The target is a bacterial aminoglycoside nucleotidyltransferase, an enzyme that inactivates aminoglycoside antibiotics. The site spans strands, loops and helices, and it mixes acidic side chains with aromatic ones.

Target sequence: MKSEDVLQIVTWLERAEIPVWLDGGWGVDALLSQQTRSHSDLDLVVRLEDAGQIEQTLAIYQFAIILNELPTRFVMKDANCRSVDFHTVQQDSSGQLIQVLQDGSPFHYPQDSLAGQGRIDSNVISCITPEAQMLCHTGYNPQAKDIHDVRLLQQYFNLPLPEEYVGVVTGSE

The binder is a nanobody, numbered sequentially rather than by an antibody scheme, and it starts as: QLQLVESGGGLVQAGGSMRLSCAASRNVVNQQVGWHRQAPGKQRELVAKIVGRSTYYADSVKGRFTISRDNTKNTVYLQMNSLKVEDTAVYYCAAIVFRGGRAYWGQGTQVTVSS

Predicted structure:
Amino acid sequence: MKSEDVLQIVTWLERAEIPVWLDGGWGVDALLSQQTRSHSDLDLVVRLEDAGQIEQTLAIYQFAIILNELPTRFVMKDANCRSVDFHTVQQDSSGQLIQVLQDGSPFHYPQDSLAGQGRIDSNVISCITPEAQMLCHTGYNPQAKDIHDVRLLQQYFNLPLPEEYVGVVTGSE
Amino acid sequence: QLQLVESGGGLVQAGGSMRLSCAASRNVVNQQVGWHRQAPGKQRELVAKIVGRSTYYADSVKGRFTISRDNTKNTVYLQMNSLKVEDTAVYYCAAIVFRGGRAYWGQGTQVTVSS
Repeated sequence: MKSEDVLQIVTWLERAEIPVWLDGGWGVDALLSQQTRSHSDLDLVVRLEDAGQIEQTLAIYQFAIILNELPTRFVMKDANCRSVDFHTVQQDSSGQLIQVLQDGSPFHYPQDSLAGQGRIDSNVISCITPEAQMLCHTGYNPQAKDIHDVRLLQQYFNLPLPEEYVGVVTGSE
Repeated sequence: QLQLVESGGGLVQAGGSMRLSCAASRNVVNQQVGWHRQAPGKQRELVAKIVGRSTYYADSVKGRFTISRDNTKNTVYLQMNSLKVEDTAVYYCAAIVFRGGRAYWGQGTQVTVSS
């Protein structure tokens, strides 16, 4: 997934009036305004209510759903193996932003998590916030890419490390 | 594959206490582990969840139930105090990889609270 692929996909969705927020590795690099590593796919946060329109919009460009785990998420892929992982969000009964996980439990986003801004090349793009990014790196066993991203989030945004990263990040080159 | 086995259920009188255990077949220290329950004729509901050091509780059990983890035994506990008849249900342990990972479920353990 190249930076021009990211911009193209986001442009298609935004022209359809579908708001999207960069998440995952591309989201971290966008917040830093530089590409810090290669990325195999694109992660986007989207509203659950837009899932049908997202499918219809990207079908025009030969994307198809290859994984449906709604309401949690879905994955679309095109003929060139460009893969987009859509994480859905919705408001709960108290107005808090959540993602419903595969066990039916809510993941609670911090307040203002959709207010992030970053850059891909020279283009301003909506992102989840650095605080939301750090939280989204918790709850699973970290891989090398996660350690890389968490180190950068701590360094550039002065964020405290999650417990599962203490002692792992501080050993960097 | 991850396997989860619940234990510690049984019969208890209202006002009593009970501790449920969820034994995992491998380390789950970085996994989201939750307790769910299903009463007869009702949908399964989340009771408590632990993610790292963070915990979540359903309003119906706040202040009465405590979720905890022993990483040396790969075990997650649900301490249930001040039990009520409405806490009667089959209790299930679940572990999930965050944000679109697969959920792994145990077989369930029956908790019956008598008046």

All structures here are computer models, and all binding effects are predicted from them rather than measured. Each variant makes one or more swaps in the incumbent, the best binder so far.

At the start, the binder's Asn30 in CDR1 meets target Tyr140 and Asn141, Arg53 in CDR2 pairs with target Glu163, and Arg99 in CDR3 pairs with target Asp23. Framework residues rest against target Asp103 and Ser105.

Problem: If a variant were built with histidine in place of Arg53, leucine in place of Ile96, isoleucine in place of Phe98 and alanine in place of Gly100, would it beat the starting design?

Solution: Probably not; it is predicted to fall short. The swaps remove the arginine paired with target Glu163 and alter CDR3 residues that meet target Leu101, Asp103, Tyr140 and Arg73. The variant cannot be placed reliably on the target, so the cause stays open.

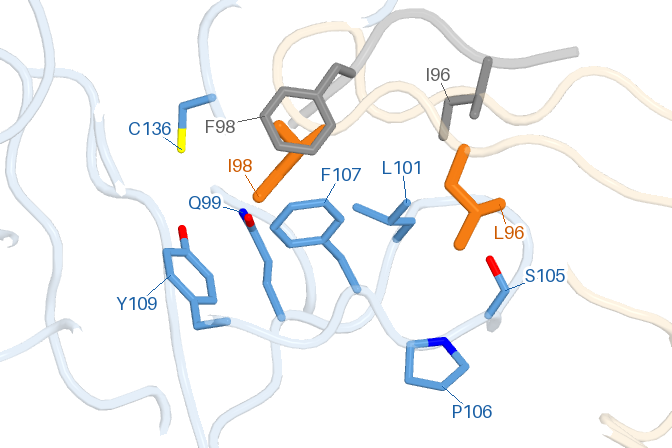
Isoleucine in place of Phe98 and leucine in place of Ile96 near target Leu101 and Phe107, with old side chains gray, new ones orange and target residues blue. In every panel, a dashed line is a polar contact in that particular model; some don't hold up in repeat predictions, and the text doesn't count them.

Problem: Does arginine in place of Ser54 raise affinity?

Solution: Yes, predicted affinity improves greatly. This CDR2 serine has no lasting partner, whereas arginine hydrogen-bonds to target Thr138. Its length probably helps, as may its positive charge near an acidic patch. The variant becomes the incumbent.

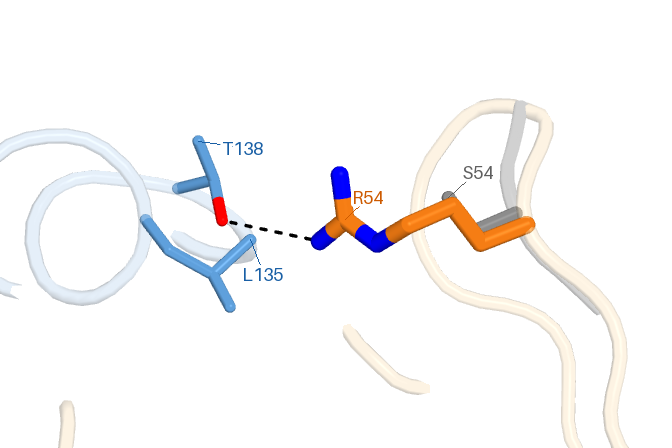
Arginine in place of Ser54, with target Leu135 and Thr138.

Problem: Is binding tighter or looser with glutamate in place of Val97?

Solution: Neither, really, in the prediction. Valine at this CDR3 position only grazes target Tyr140, and glutamate only grazes Gly139 and Tyr140. So marginal a contact seems able to tolerate a charge. The incumbent stays.

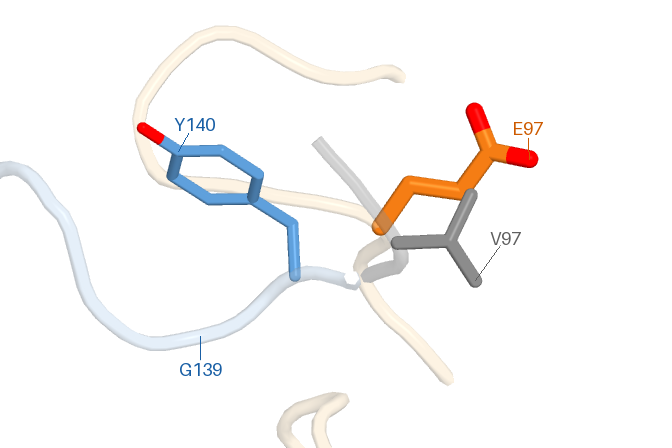
Glutamate in place of Val97, beside target Gly139 and Tyr140.

Problem: Does serine in place of Arg53 damage binding?

Solution: It doesn't; modelled binding is stable. Arginine lies against target Glu163 and forms a salt bridge, while serine hydrogen-bonds to that glutamate through both backbone and side chain. These bonds plausibly offset the lost charge pair, but the swap is not kept.

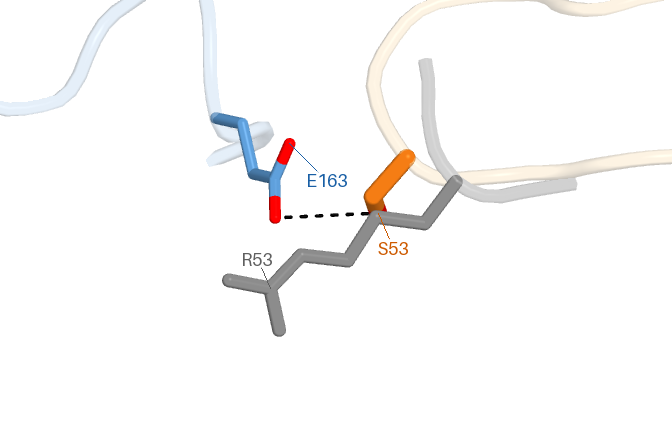
Serine in place of Arg53, beside target Glu163.

Problem: Would a variant with arginine in place of Gly52 and glutamate in place of Val97 bind better or worse than the incumbent?

Solution: Far worse, by prediction. Where glycine has no stable contact, Arg52 lies against target Thr138 and forms a salt bridge with Glu164. The binder's Glu97 settles against target Tyr140. However, binder Arg54 loses its hydrogen bond to Thr138, and Leu46 and Lys49 lose contacts with target Ser105 and Pro106. These losses may outweigh the new salt bridge.

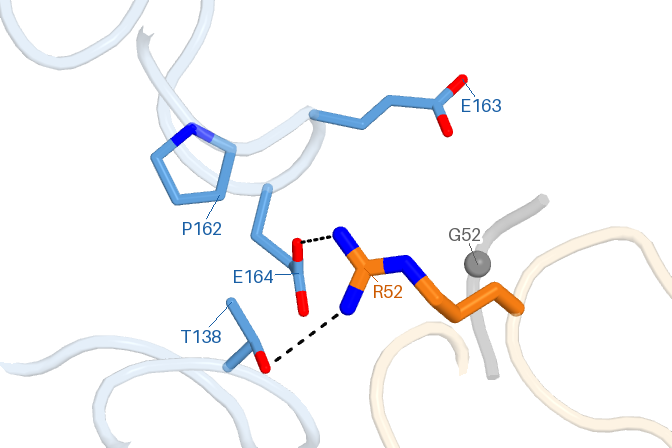
Arginine in place of Gly52, near target Thr138, Glu163 and Glu164.

Problem: Is a variant with tyrosine in place of Asn30, asparagine in place of Gln32, phenylalanine in place of Ile96 and glutamate in place of Val97 predicted to bind more strongly?

Solution: No, it appears to bind much more weakly. Binder Tyr30 keeps the backbone bond to target Tyr140 but lacks asparagine's hydrogen bond to Asn141. Binder Gln32 bonds to target Asp103 and Ser105, while the shorter asparagine reaches only Asp103. Binder Phe96 trades target Leu101 for Gln102, and Glu97 stays peripheral. Lost polar contacts may matter, though no single swap can be blamed.

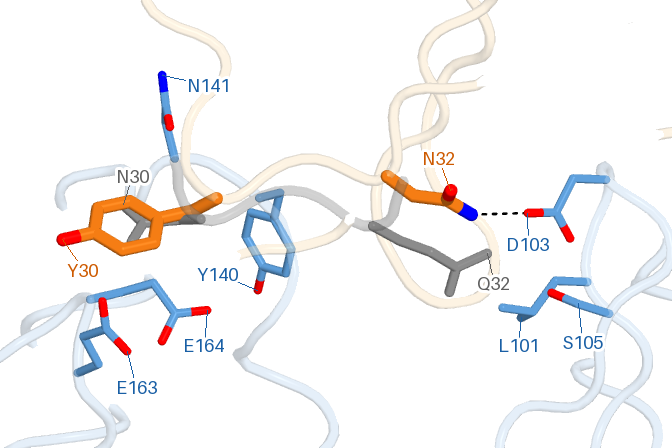
Tyrosine in place of Asn30 and asparagine in place of Gln32, with target Asp103, Ser105, Tyr140 and Asn141.

Problem: Would a variant built with asparagine in place of Phe98 and valine in place of Ala103 beat the incumbent?

Solution: Probably not; it is expected to fall far short. Binder Asn98 makes fuller contact with target Tyr140 than phenylalanine does, but Val103 loses alanine's fit against target Gln102 and Asp103. Hydrogen bonds from binder Asn30, His36 and Lys49 also disappear. Branched valine may be too bulky here, although it is not tested alone.

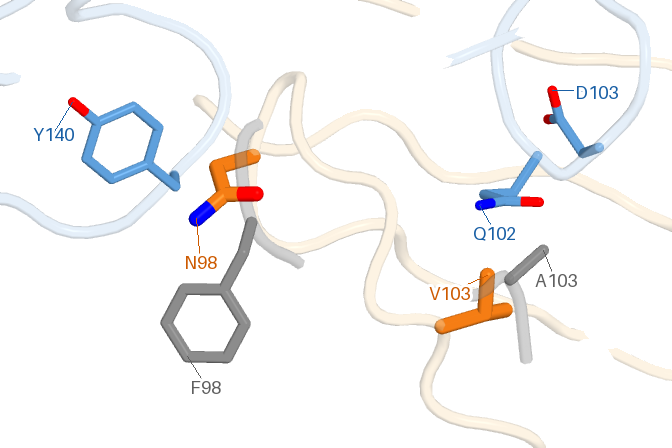
Valine in place of Ala103 and asparagine in place of Phe98, with target Gln102, Asp103 and Tyr140.

Problem: Is affinity gained with tyrosine in place of both Asn30 and Gln31, arginine in place of Gln32 and serine in place of Gly100?

Solution: No, computed affinity is about the same. CDR1 exchanges hydrogen bonds for packing, with Tyr30 against target Glu163 and Glu164, Tyr31 against target Tyr140, and Arg32 against target Phe107. In CDR3, Ser100 keeps glycine's backbone bond to target Arg73. Gains and losses seem to cancel, and the incumbent stays.

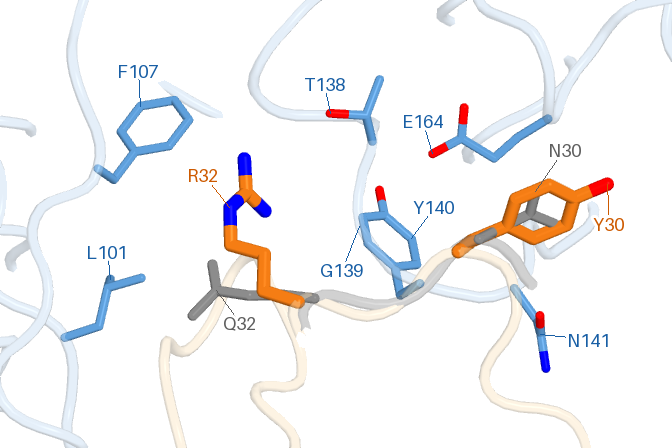
Tyrosine in place of Asn30 and arginine in place of Gln32, near target Phe107, Tyr140 and Glu164.

Problem: Tighter or looser with tyrosine in place of Gln31 and aspartate in place of Arg99?

Solution: Much looser, the prediction says. Binder Gln31 hardly meets the target, but Arg99 forms a salt bridge with target Asp23, hydrogen-bonds to Tyr109 and lies against His87, Cys136 and Tyr140. Aspartate would bring a short, like-charged group toward Asp23. That is a likely cause, but the swaps come together and yield no trustworthy pose.

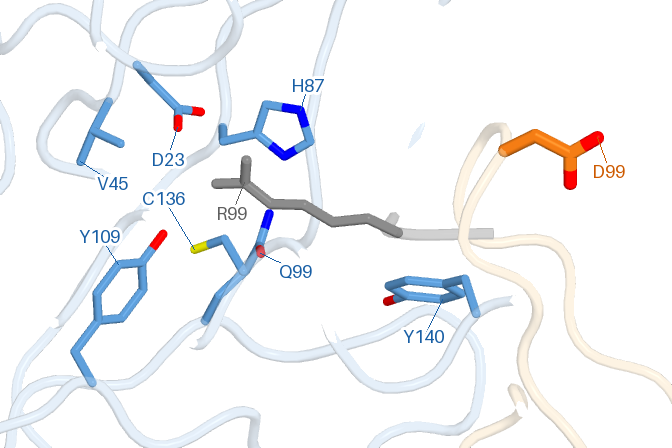
Aspartate in place of Arg99, laid onto the incumbent's pose, with target Asp23, His87 and Tyr109.

Problem: Does binding suffer with arginine in place of Gly52 and serine in place of Arg53?

Solution: It doesn't; predicted binding improves. Unlike glycine, binder Arg52 lies against target Glu163 and Glu164. Binder Ser53 replaces the old salt bridge to Glu163 with hydrogen bonds, and Arg54 takes up that bridge, giving up its hydrogen bond to target Thr138. Serine alone is neutral, and Arg52 fares badly alongside Arg53 and Glu97, so the benefit seems to depend on context, perhaps because three consecutive arginines crowd one another. Both swaps carry forward.

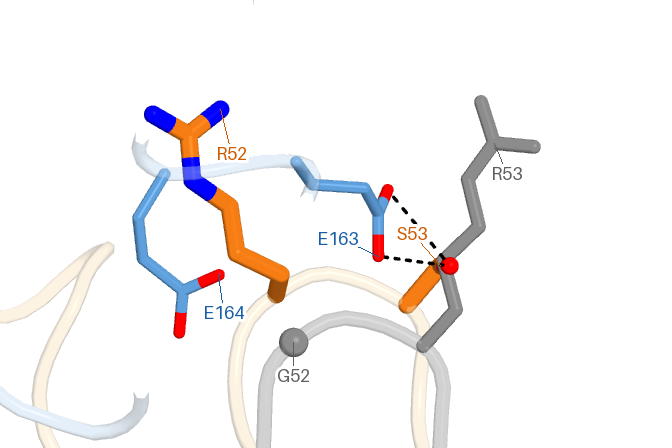
Arginine in place of Gly52 and serine in place of Arg53, beside target Glu163 and Glu164.

Problem: Would a variant with histidine in place of Val51 bind better or worse than the incumbent?

Solution: Worse, as modelled. This CDR2 valine only brushes the target, while histidine lies against target Thr138 and Gly139 and hydrogen-bonds to Glu164 and the Gly139 backbone. Meanwhile binder Asn30 and Gln31 lose contacts with target Asn141, and Arg54 leaves Thr138. The ring may win its contacts at its neighbours' expense.

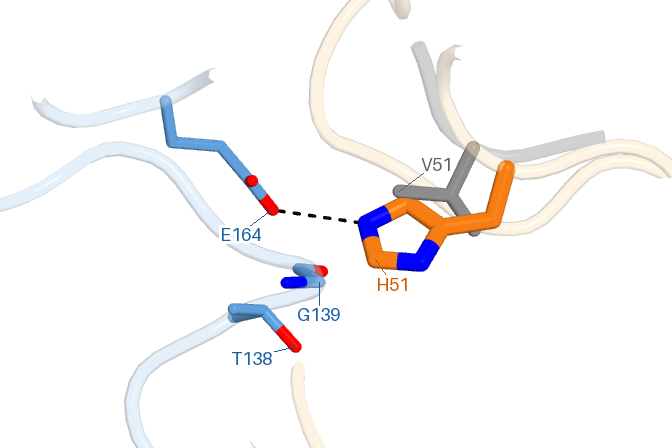
Histidine in place of Val51, with target Thr138, Gly139 and Glu164.

Problem: Is stronger binding predicted with glutamate in place of Val97, valine in place of Phe98, tyrosine in place of Gly100 and asparagine in place of Arg102?

Solution: Yes, this variant appears to bind more strongly. The old residues at 97 and 98 merely skim target Tyr140. Now Glu97 rests against it, and Val98 meets target Phe107 and bonds backbone to backbone with Gly139. Binder Tyr100 trades glycine's bond to target Arg73 for packing against His87 and Tyr140, while Asn102 remains peripheral like the arginine before it. Binder Arg99 also gains hydrogen bonds to target His87 and Gln99. CDR3 seems to fit better as a whole, and all four swaps carry forward.

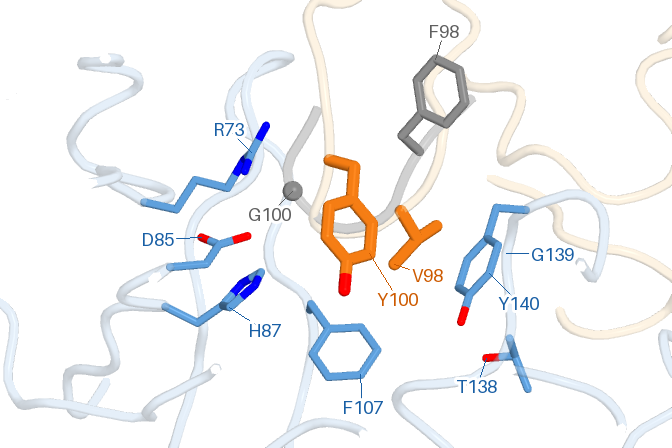
Tyrosine in place of Gly100 and valine in place of Phe98, with target His87, Phe107, Gly139 and Tyr140.

Problem: If built with tyrosine in place of Gln31, glycine in place of Arg52, arginine in place of Ser53 and glycine in place of Val98, would a variant beat the incumbent?

Solution: Probably not; its predicted binding falls far short. Binder Arg53 regains its salt bridge, but Gly52 loses the packing against target Glu163 and Glu164. Binder Gly98 keeps the backbone bond to target Gly139 but has no side chain to offer Phe107. In CDR1, Tyr31 stays marginal and Gln32 loses its hydrogen bonds. The cost may be spread across all three loops.

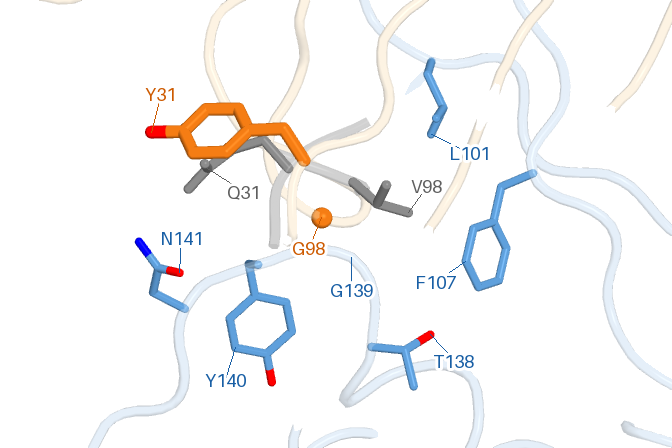
Glycine in place of Val98 and tyrosine in place of Gln31, near target Phe107, Gly139 and Asn141.

Problem: Do arginine in place of Gln32 and serine in place of Asn102 increase affinity?

Solution: No, they reduce predicted affinity. Binder Arg32 keeps glutamine's bond to target Ser105, makes a salt bridge with Asp103 and adds a bond to the Pro106 backbone. Serine at binder position 102 is as marginal as asparagine. The contacts do not explain the decline.

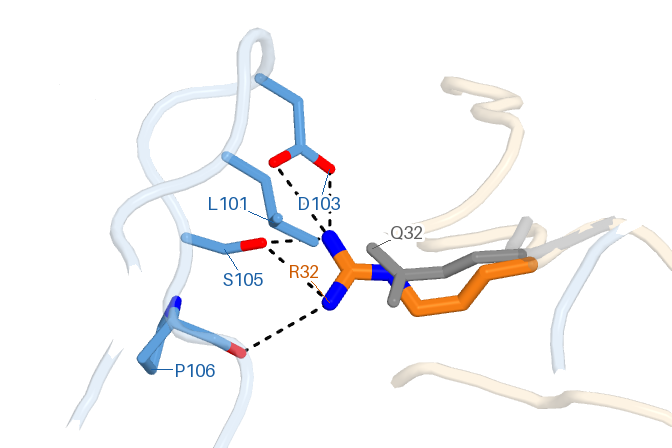
Arginine in place of Gln32, with target Asp103, Ser105 and Pro106.

Problem: Is binding tighter or looser with tyrosine in place of Asn30, phenylalanine in place of Tyr56, tryptophan in place of Arg99 and asparagine in place of Tyr100?

Solution: Much looser, as computed. Binder Trp99 lies against target Phe107, Tyr109, Leu135 and Cys136 but cannot replace the salt bridge to Asp23. Binder Tyr30 loses the hydrogen bonds to target Tyr140 and Asn141, Phe56 loses contact with target His108, and Asn100 keeps Tyr140 but loses target His87. The whole binder also shifts, so the blame is hard to divide.

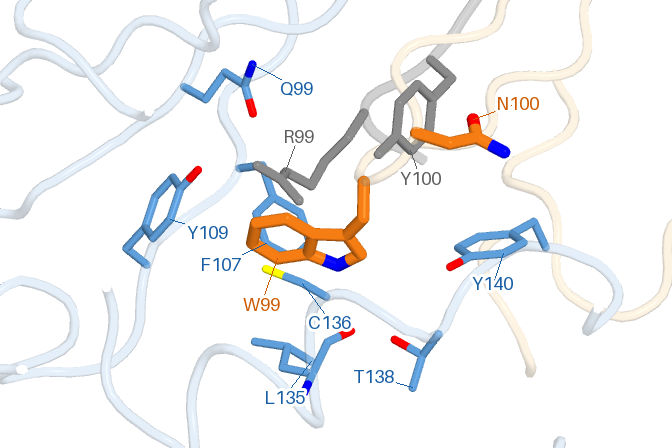
Tryptophan in place of Arg99 and asparagine in place of Tyr100, with target Phe107, Tyr109, Cys136 and Tyr140.

Problem: Does phenylalanine in place of Val98 damage binding to the target?

Solution: It does; predicted binding suffers. The ring keeps valine's contacts with target Phe107 and Gly139 and adds Leu101 and Thr138. Yet binder Arg54 loses Thr138, and binder Tyr56 loses target His108. In this version of CDR3, the extra bulk may nudge CDR2 out of position, and valine stays.

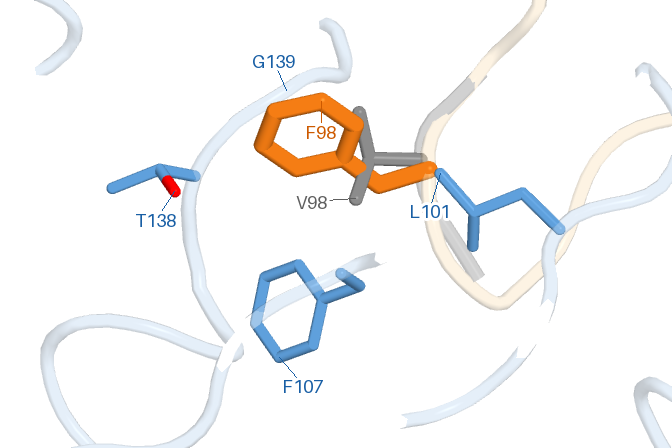
Phenylalanine in place of Val98, with target Leu101, Phe107, Thr138 and Gly139.

The best design overall carries Arg52, Ser53, Arg54, Glu97, Val98, Tyr100 and Asn102. It is predicted to bind far better than the start, and its interface is modelled with confidence.

Final sequence: QLQLVESGGGLVQAGGSMRLSCAASRNVVNQQVGWHRQAPGKQRELVAKIVRSRTYYADSVKGRFTISRDNTKNTVYLQMNSLKVEDTAVYYCAAIEVRYGNAYWGQGTQVTVSS

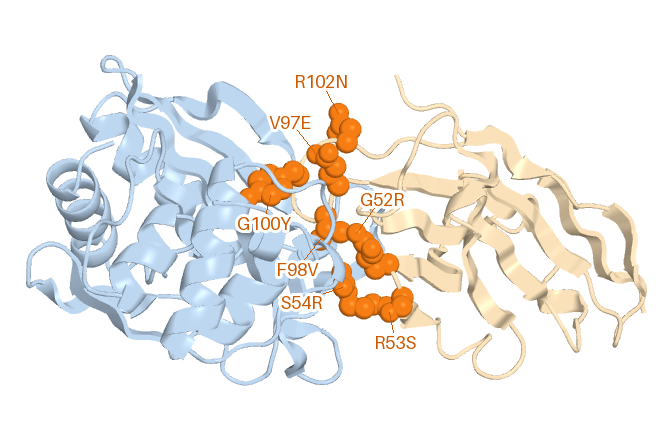
The final complex, with the target pale blue, the binder pale orange and side chains that differ from the start as orange spheres.

The predictions favor a binder that meets this target's acidic patches with well-placed arginines. In CDR2, Arg54 gives the clearest single gain, and it does best with Arg52 and a small polar Ser53 facing target Glu163 and Glu164. In CDR3, they favor Arg99 reaching target Asp23, flanked by a compact hydrophobic residue at 98 against target Phe107 and Gly139 and, though never tested alone, tyrosine at 100 against target His87 and Tyr140. Hydrogen bonds from binder Asn30 and Gln32 support the interface, as do binder Ile96 and a small Ala103 beside target Asp103.

The predictions disfavor histidine at binder position 51, phenylalanine at 98 in the final loop, and the combinations that remove Arg99 or enlarge Ala103. Added contacts alone are a poor guide here, because several variants gain them while losing others on target Ser105, Thr138 or Asn141, and are expected to bind more weakly.